# Side-chain changes in a nanobody directed at a four helix bundle protein

The starting design was a nanobody (VHH) that lay across the helices of a four helix bundle protein from Bacillota, engaging it through all three CDR loops and part of the framework. All structures and binding outcomes described here were predicted computationally, and none was measured.

Target sequence: MTDQLARAGTSVGANIHEAQYAQSKKDFIAKLEIALKESNETSCWLKLMYETKRIDLASYKYAEKLCGNIRRLLIASCKTAKENPQ

Starting nanobody: QVQLQESGGGLVQAGGSLRLSCAASGRLSDEAVMAWFRQTPGKEREFVAAIQEVLGIILYADSVKGRLTISRGNAKNTVSLQMNVLKPDDTAVYYCAALDDGDDDDFDYWGQGTQVTVSS

Co-folded model of the target and the binder:
């Protein structure tokens, strides 16, 4: 059940996948920044669903942890890409 | 509580291959990200590759795509890094890392590192 809510953020995964086919470092970073933005939007959506009682606390905590871990991965990857110019 | 142990480093000639492994002792959740970083002396650690099982996410640094492959190992909470067509620029200490608590901006757990040296 909770994995289906995490999969609702499939747009995050799609942008990460598209980054693997980026034509330049700029494009790679842009795809990751889109995924990062979408992970933040997913967190907002999850919070709304919990506060409106559409998901329970356990489901919310699971999905938010999954989303948060991906967000921090994206931050680390972007940092590395920006610190290696070219 | 979680300890990461790398293995498989060593000396190899340019163009060669190595396979690194990382095993976690302790408990990582299904939500965890496991990753590889590397560091040369005098430089900051740089991201290499990461895997997250639940969403099926695999991410590589731009500098290594096409040559390095991250995958799950046979044992639970184990990841491998297959390194092909190695170049002298790949010489570094390779660190396994895991992200599972989400408390700060950095990864939660780090291994001790394993040296990879690529000679020309």
């Amino acid at each position: 059940m909770t994995d289906q809510l995490a999969r609702a953020g499939t747009s995050v995964g799609a942008n990460i996948h598209e980054a693997q086919y980026a034509q330049s470092k700029k494009d790679f970073i842009a795809k990751l920044e889109i995924a990062l933005k979408e992970s933040n939007e997913t967190s907002c959506w999850l919070k709304l669903m919990y506060e409106t009682k559409r998901i329970d606390l356990a489901s919310y905590k699971y999905a938010e942890k999954l989303c948060g871990n991906i967000r921090r991965l994206l931050i680390a990857s972007c940092k590395t890409a920006k610190e290696n110019p070219q | 509580q979680v300890q990461l142990q790398e293995s498989g480093g060593g000396l190899v000639q340019a163009g060669g291959s190595l396979r690194l492994s990382c095993a976690a002792s302790g408990r990582l959740s299904d939500e965890a990200v496991m990753a590889w970083f590397r560091q040369t002396p005098g430089k900051e650690r740089e991201f290499v590759a990461a895997i997250q099982e639940v969403l099926g996410i695999i991410l590589y640094a731009d500098s290594v795509k096409g040559r390095l492959t991250i995958s799950r190992g046979n044992a639970k909470n184990t990841v491998s890094l297959q390194m092909n067509v190695l170049k002298p620029d790949d010489t570094a200490v390779y660190y396994c890392a895991a992200l599972d608590d989400g408390d700060d901006d950095d990864f939660d757990y780090w291994g001790q590192g394993t040296q990879v040296t690529v000679s020309s």

Residues are numbered sequentially along each chain, without an antibody scheme. Binder V33, F47, A50, L55, I57 and L59 covered a hydrophobic surface that included target I16, L66, I70 and L73. Beside it, binder E31 rested on target Y62, K65 and L66, and binder L99 on target N69 and R72. Each design was compared with the parent sequence, meaning the best found up to that point.

## A32V + L99M

With A32V + L99M, the design scored below the parent sequence. Position 32 in CDR1 still only grazed target N69, while methionine in CDR3 kept leucine's contacts with target N69 and R72 and added L73. The contacts did not explain the decline.

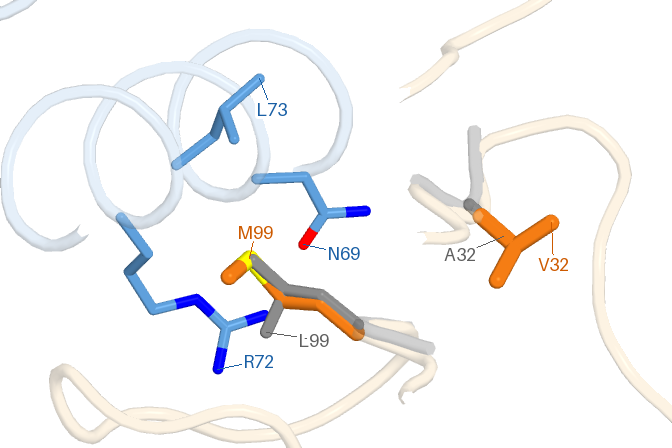
L99M and A32V near target N69, R72 and L73, with old side chains gray, new ones orange and target residues blue. Each close-up shows one of several predicted models, with close polar atoms joined by dashes; the text counts only contacts that most of the models share.

## L59E + G102N + D104T

The modelled interface deteriorated sharply with L59E + G102N + D104T, and the nanobody could not be placed reliably. L59 in CDR2 had rested against target I16, F28, L32 and L73, where burying a carboxylate would probably be costly. The two CDR3 changes near target R72 may also have contributed.

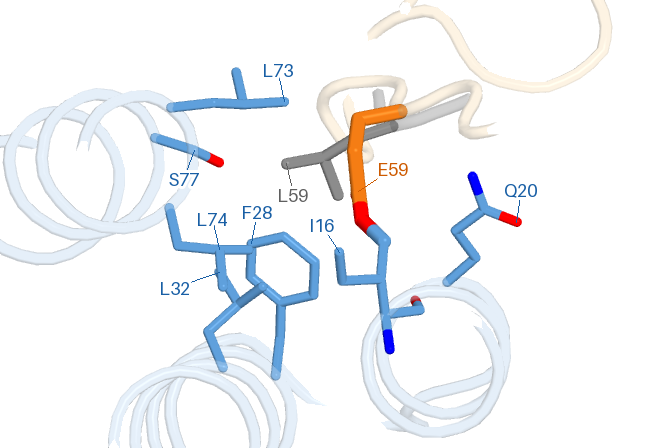
L59E among target I16, F28, L32 and L73.

## V33F + I58T

The V33F + I58T design was inferior by the score. Phenylalanine in CDR1 retained target N69 and L73 and reached I70, but binder Q52 lost its own contact with that residue, suggesting crowding. Position 58 in CDR2 remained peripheral.

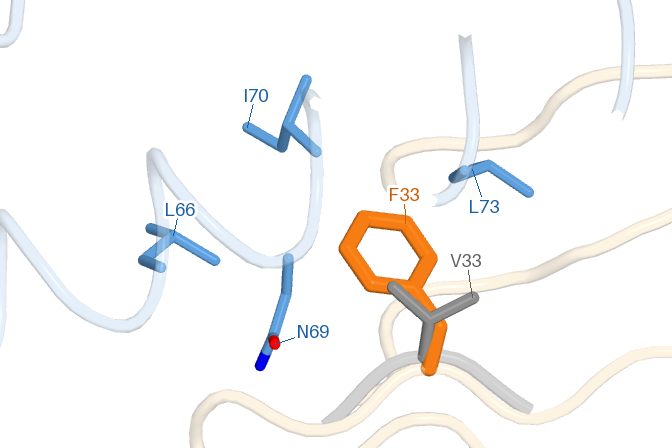
V33F beside target N69, I70 and L73.

## D30F + L55F

D30F + L55F left the score essentially unchanged and was not retained. Binder F55 reached beyond target L66 to L5, G9 and I70, whereas F30 found no stable partner. Losses elsewhere, including binder Q52's packing against target L66 and I70, may have offset the gains.

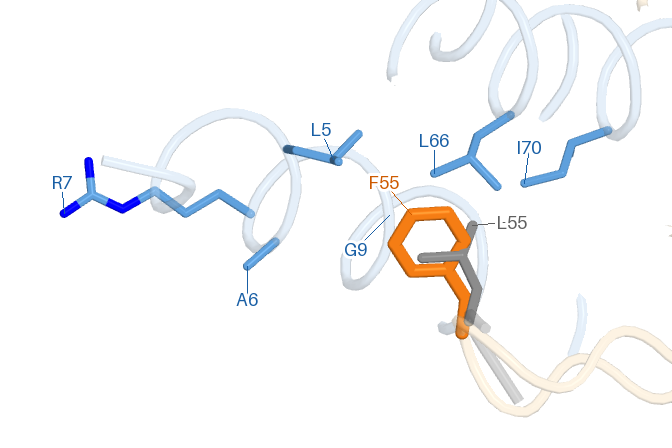
L55F with target L5, G9, L66 and I70.

## I57L + D103E

With I57L + D103E the modelled interface improved, and this design became the parent sequence. Position 57 still lay against target I16 and I70, and position 103 still skimmed R72. New contacts arose elsewhere, joining binder L55, L99 and D105 to target I70, L73 and I75, respectively. The loops may have settled more snugly, though neither change could be credited alone.

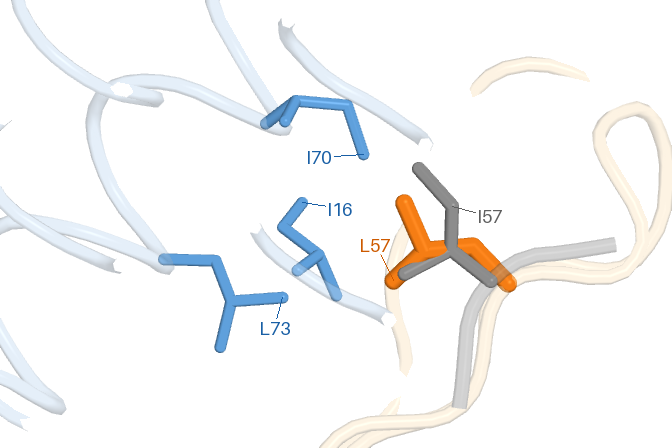
I57L beside target I16, I70 and L73.

## E31S + L59I

The E31S + L59I design scored far below its parent sequence. Serine kept the backbone hydrogen bond to target N69 but lost Y62, and isoleucine lost target L32. Both side chains apparently lacked the reach of their predecessors, and new contacts from binder D30 and V33 did not compensate.

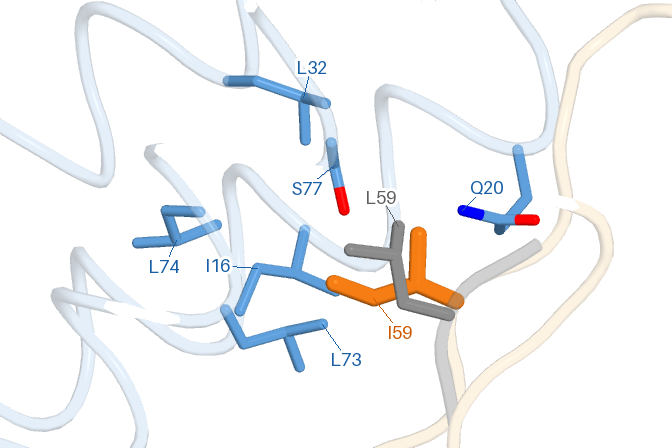
L59I among target I16, L32 and L73.

## E31P + L57F + L59F

E31P + L57F + L59F was expected to reduce affinity greatly, and no dependable binding arrangement emerged. The two leucines had shared target I16, where a pair of aromatic rings may have been too bulky. Proline could also have distorted the CDR1 backbone that bonded to target N69.

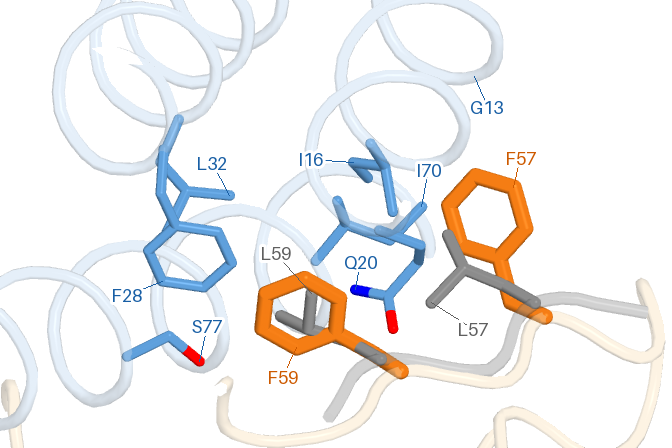
L59F and L57F near target I16, F28, L32 and I70.

## E31W

E31W was superior by the score and was carried forward. Like glutamate, tryptophan contacted target Y62, K65 and L66 and made a backbone hydrogen bond to N69. Its broad ring plausibly covered these aromatic and aliphatic surfaces better. Nearby, binder D30 gained packing against target Y62 and binder D100 switched its backbone bond from target K65 to N69, although binder S29 and Q52 lost contacts.

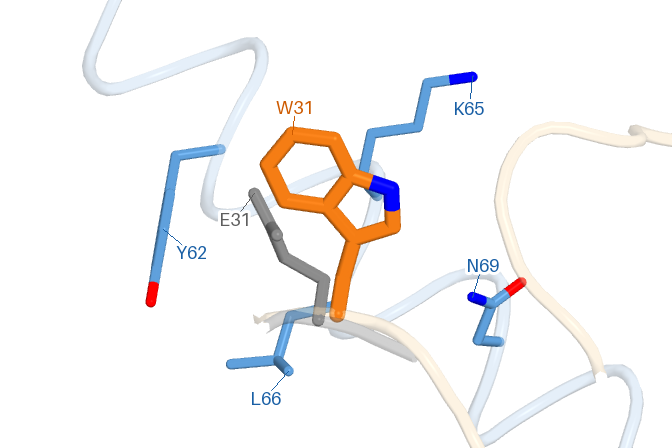
E31W against target Y62, K65, L66 and N69.

## V54I + D100N + D105M

The modelled interface deteriorated markedly under V54I + D100N + D105M. Binder I54 stayed marginal, N100 preserved the backbone bond to target N69, and M105 still met target I75. The contacts offered little explanation, although removing two negative charges near target K65 and R72 might have weakened electrostatic attraction.

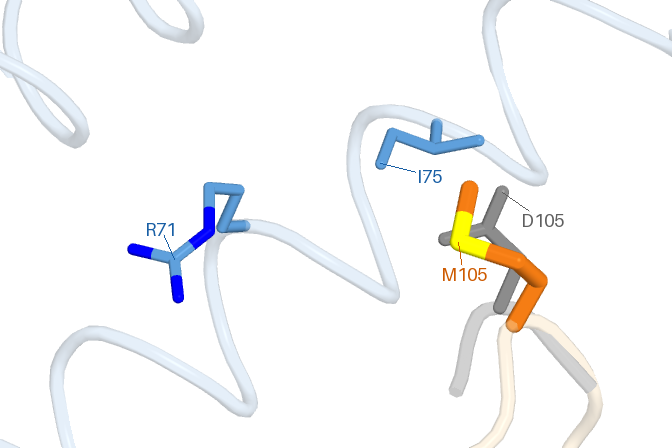
D105M near target R71 and I75.

## D105E

D105E scored level with the parent sequence, which was kept. Glutamate preserved both the charge of this CDR3 position and its contact with target I75, so the extra methylene appeared to matter little.

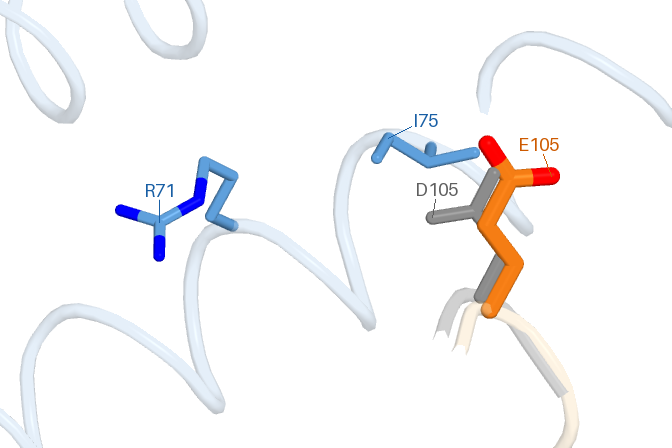
D105E beside target R71 and I75.

## L99H

L99H was far inferior by the score, leaving the nanobody's placement uncertain. Leucine had spanned target N69, R72 and L73, and a rigid, polar imidazole probably fitted that site poorly. As a lone change, it identified position 99 as sensitive.

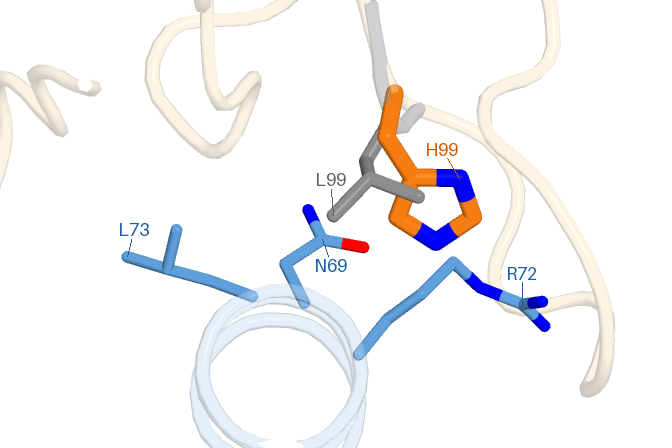
L99H with target N69, R72 and L73.

## V54A

A reduction in affinity was expected from V54A. Both valine and alanine merely brushed target Y62, so the local contacts did not account for it. Binder L59 gained target F28 while binder D105 lost target I75, hinting at a shift in how the nanobody sat.

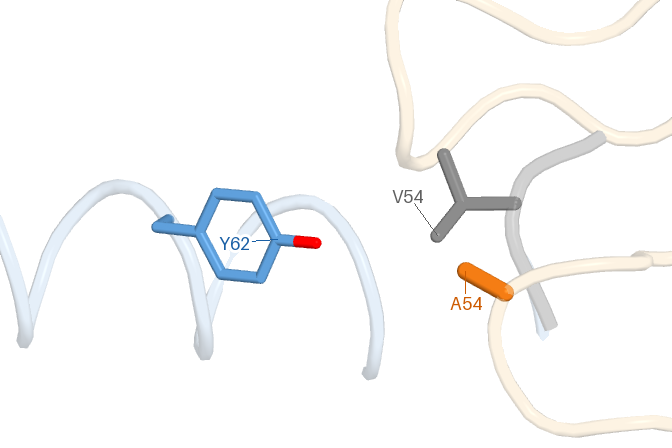
V54A near target Y62.

## I58L + L59S

The I58L + L59S design scored far below the parent sequence. Binder L58 gained a backbone hydrogen bond to target Q20, but S59 made only glancing contact where leucine had pressed against target I16 and L73. An underfilled hydrophobic site was the likeliest cause.

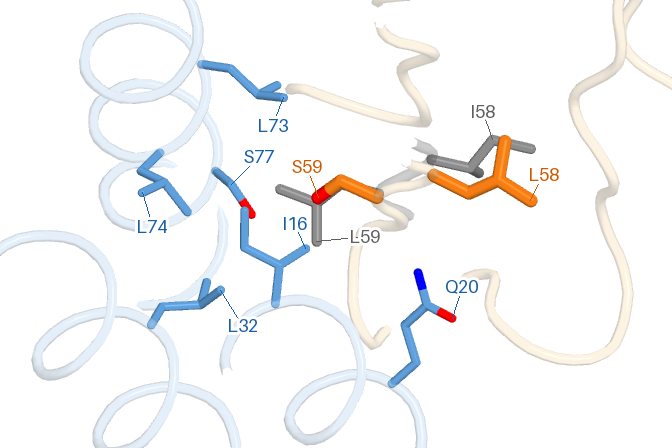
L59S and I58L near target I16, Q20 and L73.

## W31V + L59E

W31V + L59E made the modelled interface deteriorate severely, with no trustworthy orientation remaining. Valine removed the ring that had covered target Y62, K65 and L66, and glutamate again put charge at the position facing target I16 and L73. Either could have been damaging.

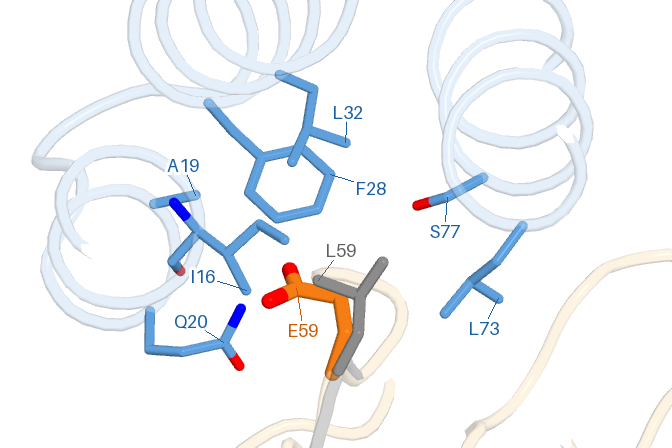
L59E, laid onto the parent sequence's pose, among target I16, F28, L32 and L73.

## V54L + L59T + L99S

A large loss of affinity was predicted for V54L + L59T + L99S, and its binding geometry was unresolved. Both replaced leucines had touched target L73, and small hydroxyl-bearing side chains probably could not supply that packing. The effect of V54L could not be separated.

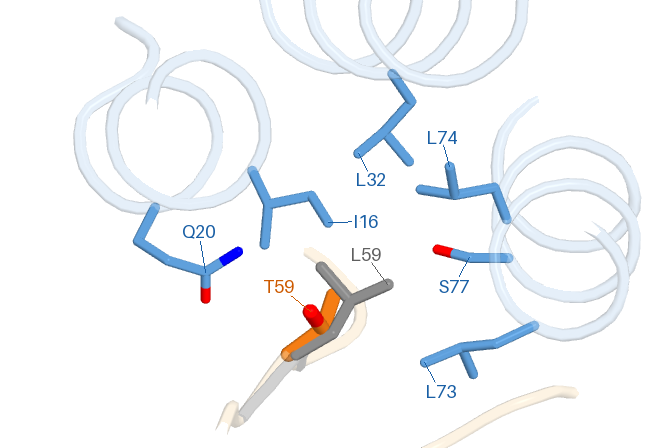
L59T, superimposed on the parent sequence's pose, near target I16, L32 and L73.

## I58N + L99E

By the score, I58N + L99E was greatly inferior, and it yielded no reliable complex. Binder I58 had scarcely met target I16, so L99E seemed the likelier cause. Glutamate might in principle pair with target R72, but would sacrifice leucine's nonpolar contact with target L73.

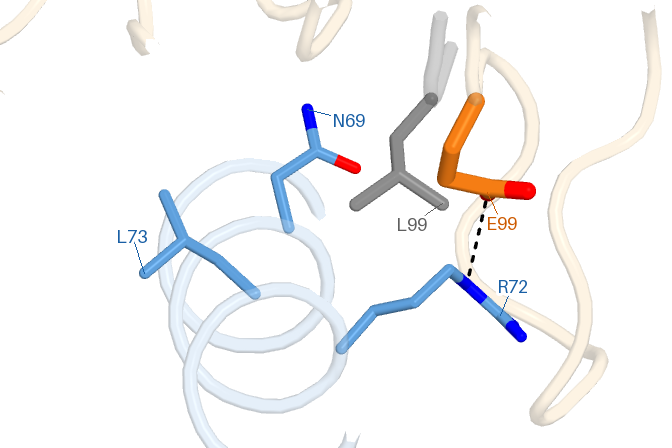
L99E beside target N69, R72 and L73.

## L55I + D101F + D105N

L55I + D101F + D105N scored far below the parent sequence. Isoleucine kept target I70 but lost L66, phenylalanine lost the backbone bond to target K65, and asparagine loosened the contact with target I75. Binder L99, D100 and D106 also lost interactions, suggesting a wider disturbance of CDR3, again after the removal of two acidic residues.

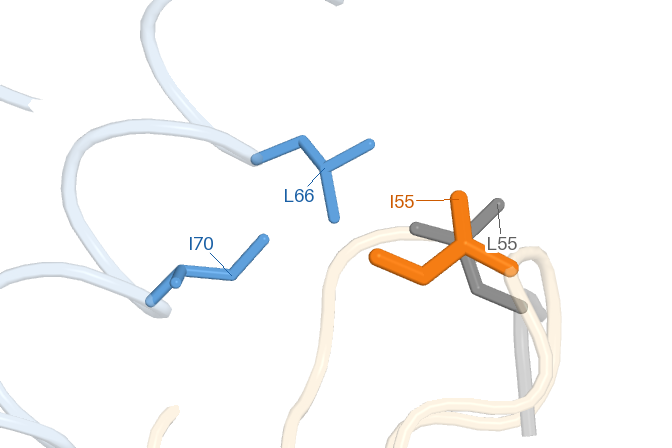
L55I with target L66 and I70.

## D30P + A32S + D105E

The modelled interface improved with D30P + A32S + D105E, and all three changes were retained. Proline stayed against target Y62 without aspartate's hydrogen bond, serine and glutamate lightly touched target N69 and I75, respectively, and binder Q52 regained target I70. Proline may have stiffened CDR1 favorably. D105E had been neutral alone, but the two CDR1 changes were not separated.

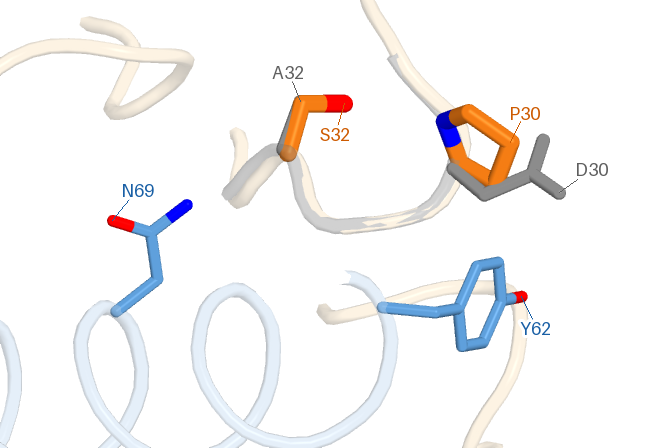
D30P and A32S near target Y62 and N69.

## The resulting design and the target's preferences

The best design carried D30P + E31W + A32S + I57L + D103E + D105E. It scored far above the starting design, and its interface was predicted with confidence.

Final sequence: QVQLQESGGGLVQAGGSLRLSCAASGRLSPWSVMAWFRQTPGKEREFVAAIQEVLGLILYADSVKGRLTISRGNAKNTVSLQMNVLKPDDTAVYYCAALDDGEDEDFDYWGQGTQVTVSS

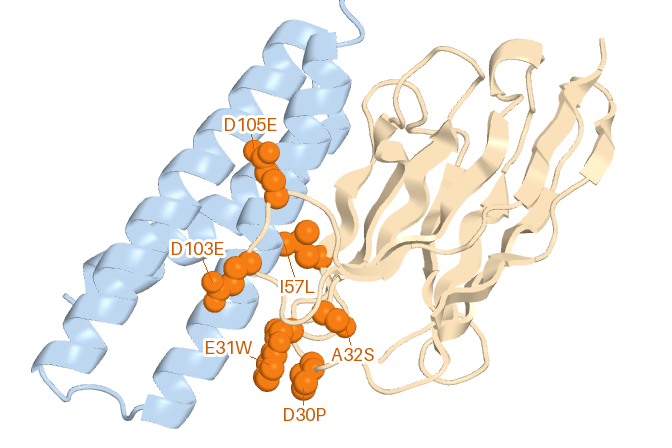
The final complex, with the target pale blue, the binder pale orange and side chains that differ from the start as orange spheres.

The predictions favored an aliphatic core, with binder leucines 55, 57, 59 and 99 covering target I16, L66, I70 and L73. The evidence was most direct at position 99. Every replacement of L59 also fared much worse, though always alongside other changes. At the edge, tryptophan at binder position 31 suited target Y62, K65 and L66, and valine was preferable to alanine at binder position 54. Framework contacts, including binder F47 on target L73, S77 and T80, persisted but were never varied.

The models also favored an acidic CDR3, whose backbone bonded to target K65, N69 and R72 and whose D108 formed a salt bridge with target R72. On this evidence, the features to avoid were polar or charged side chains at binder positions 59 and 99, added aromatic bulk at 33, 57 and 59, and the removal of several CDR3 charges at once, with the last two inferred only from combined changes.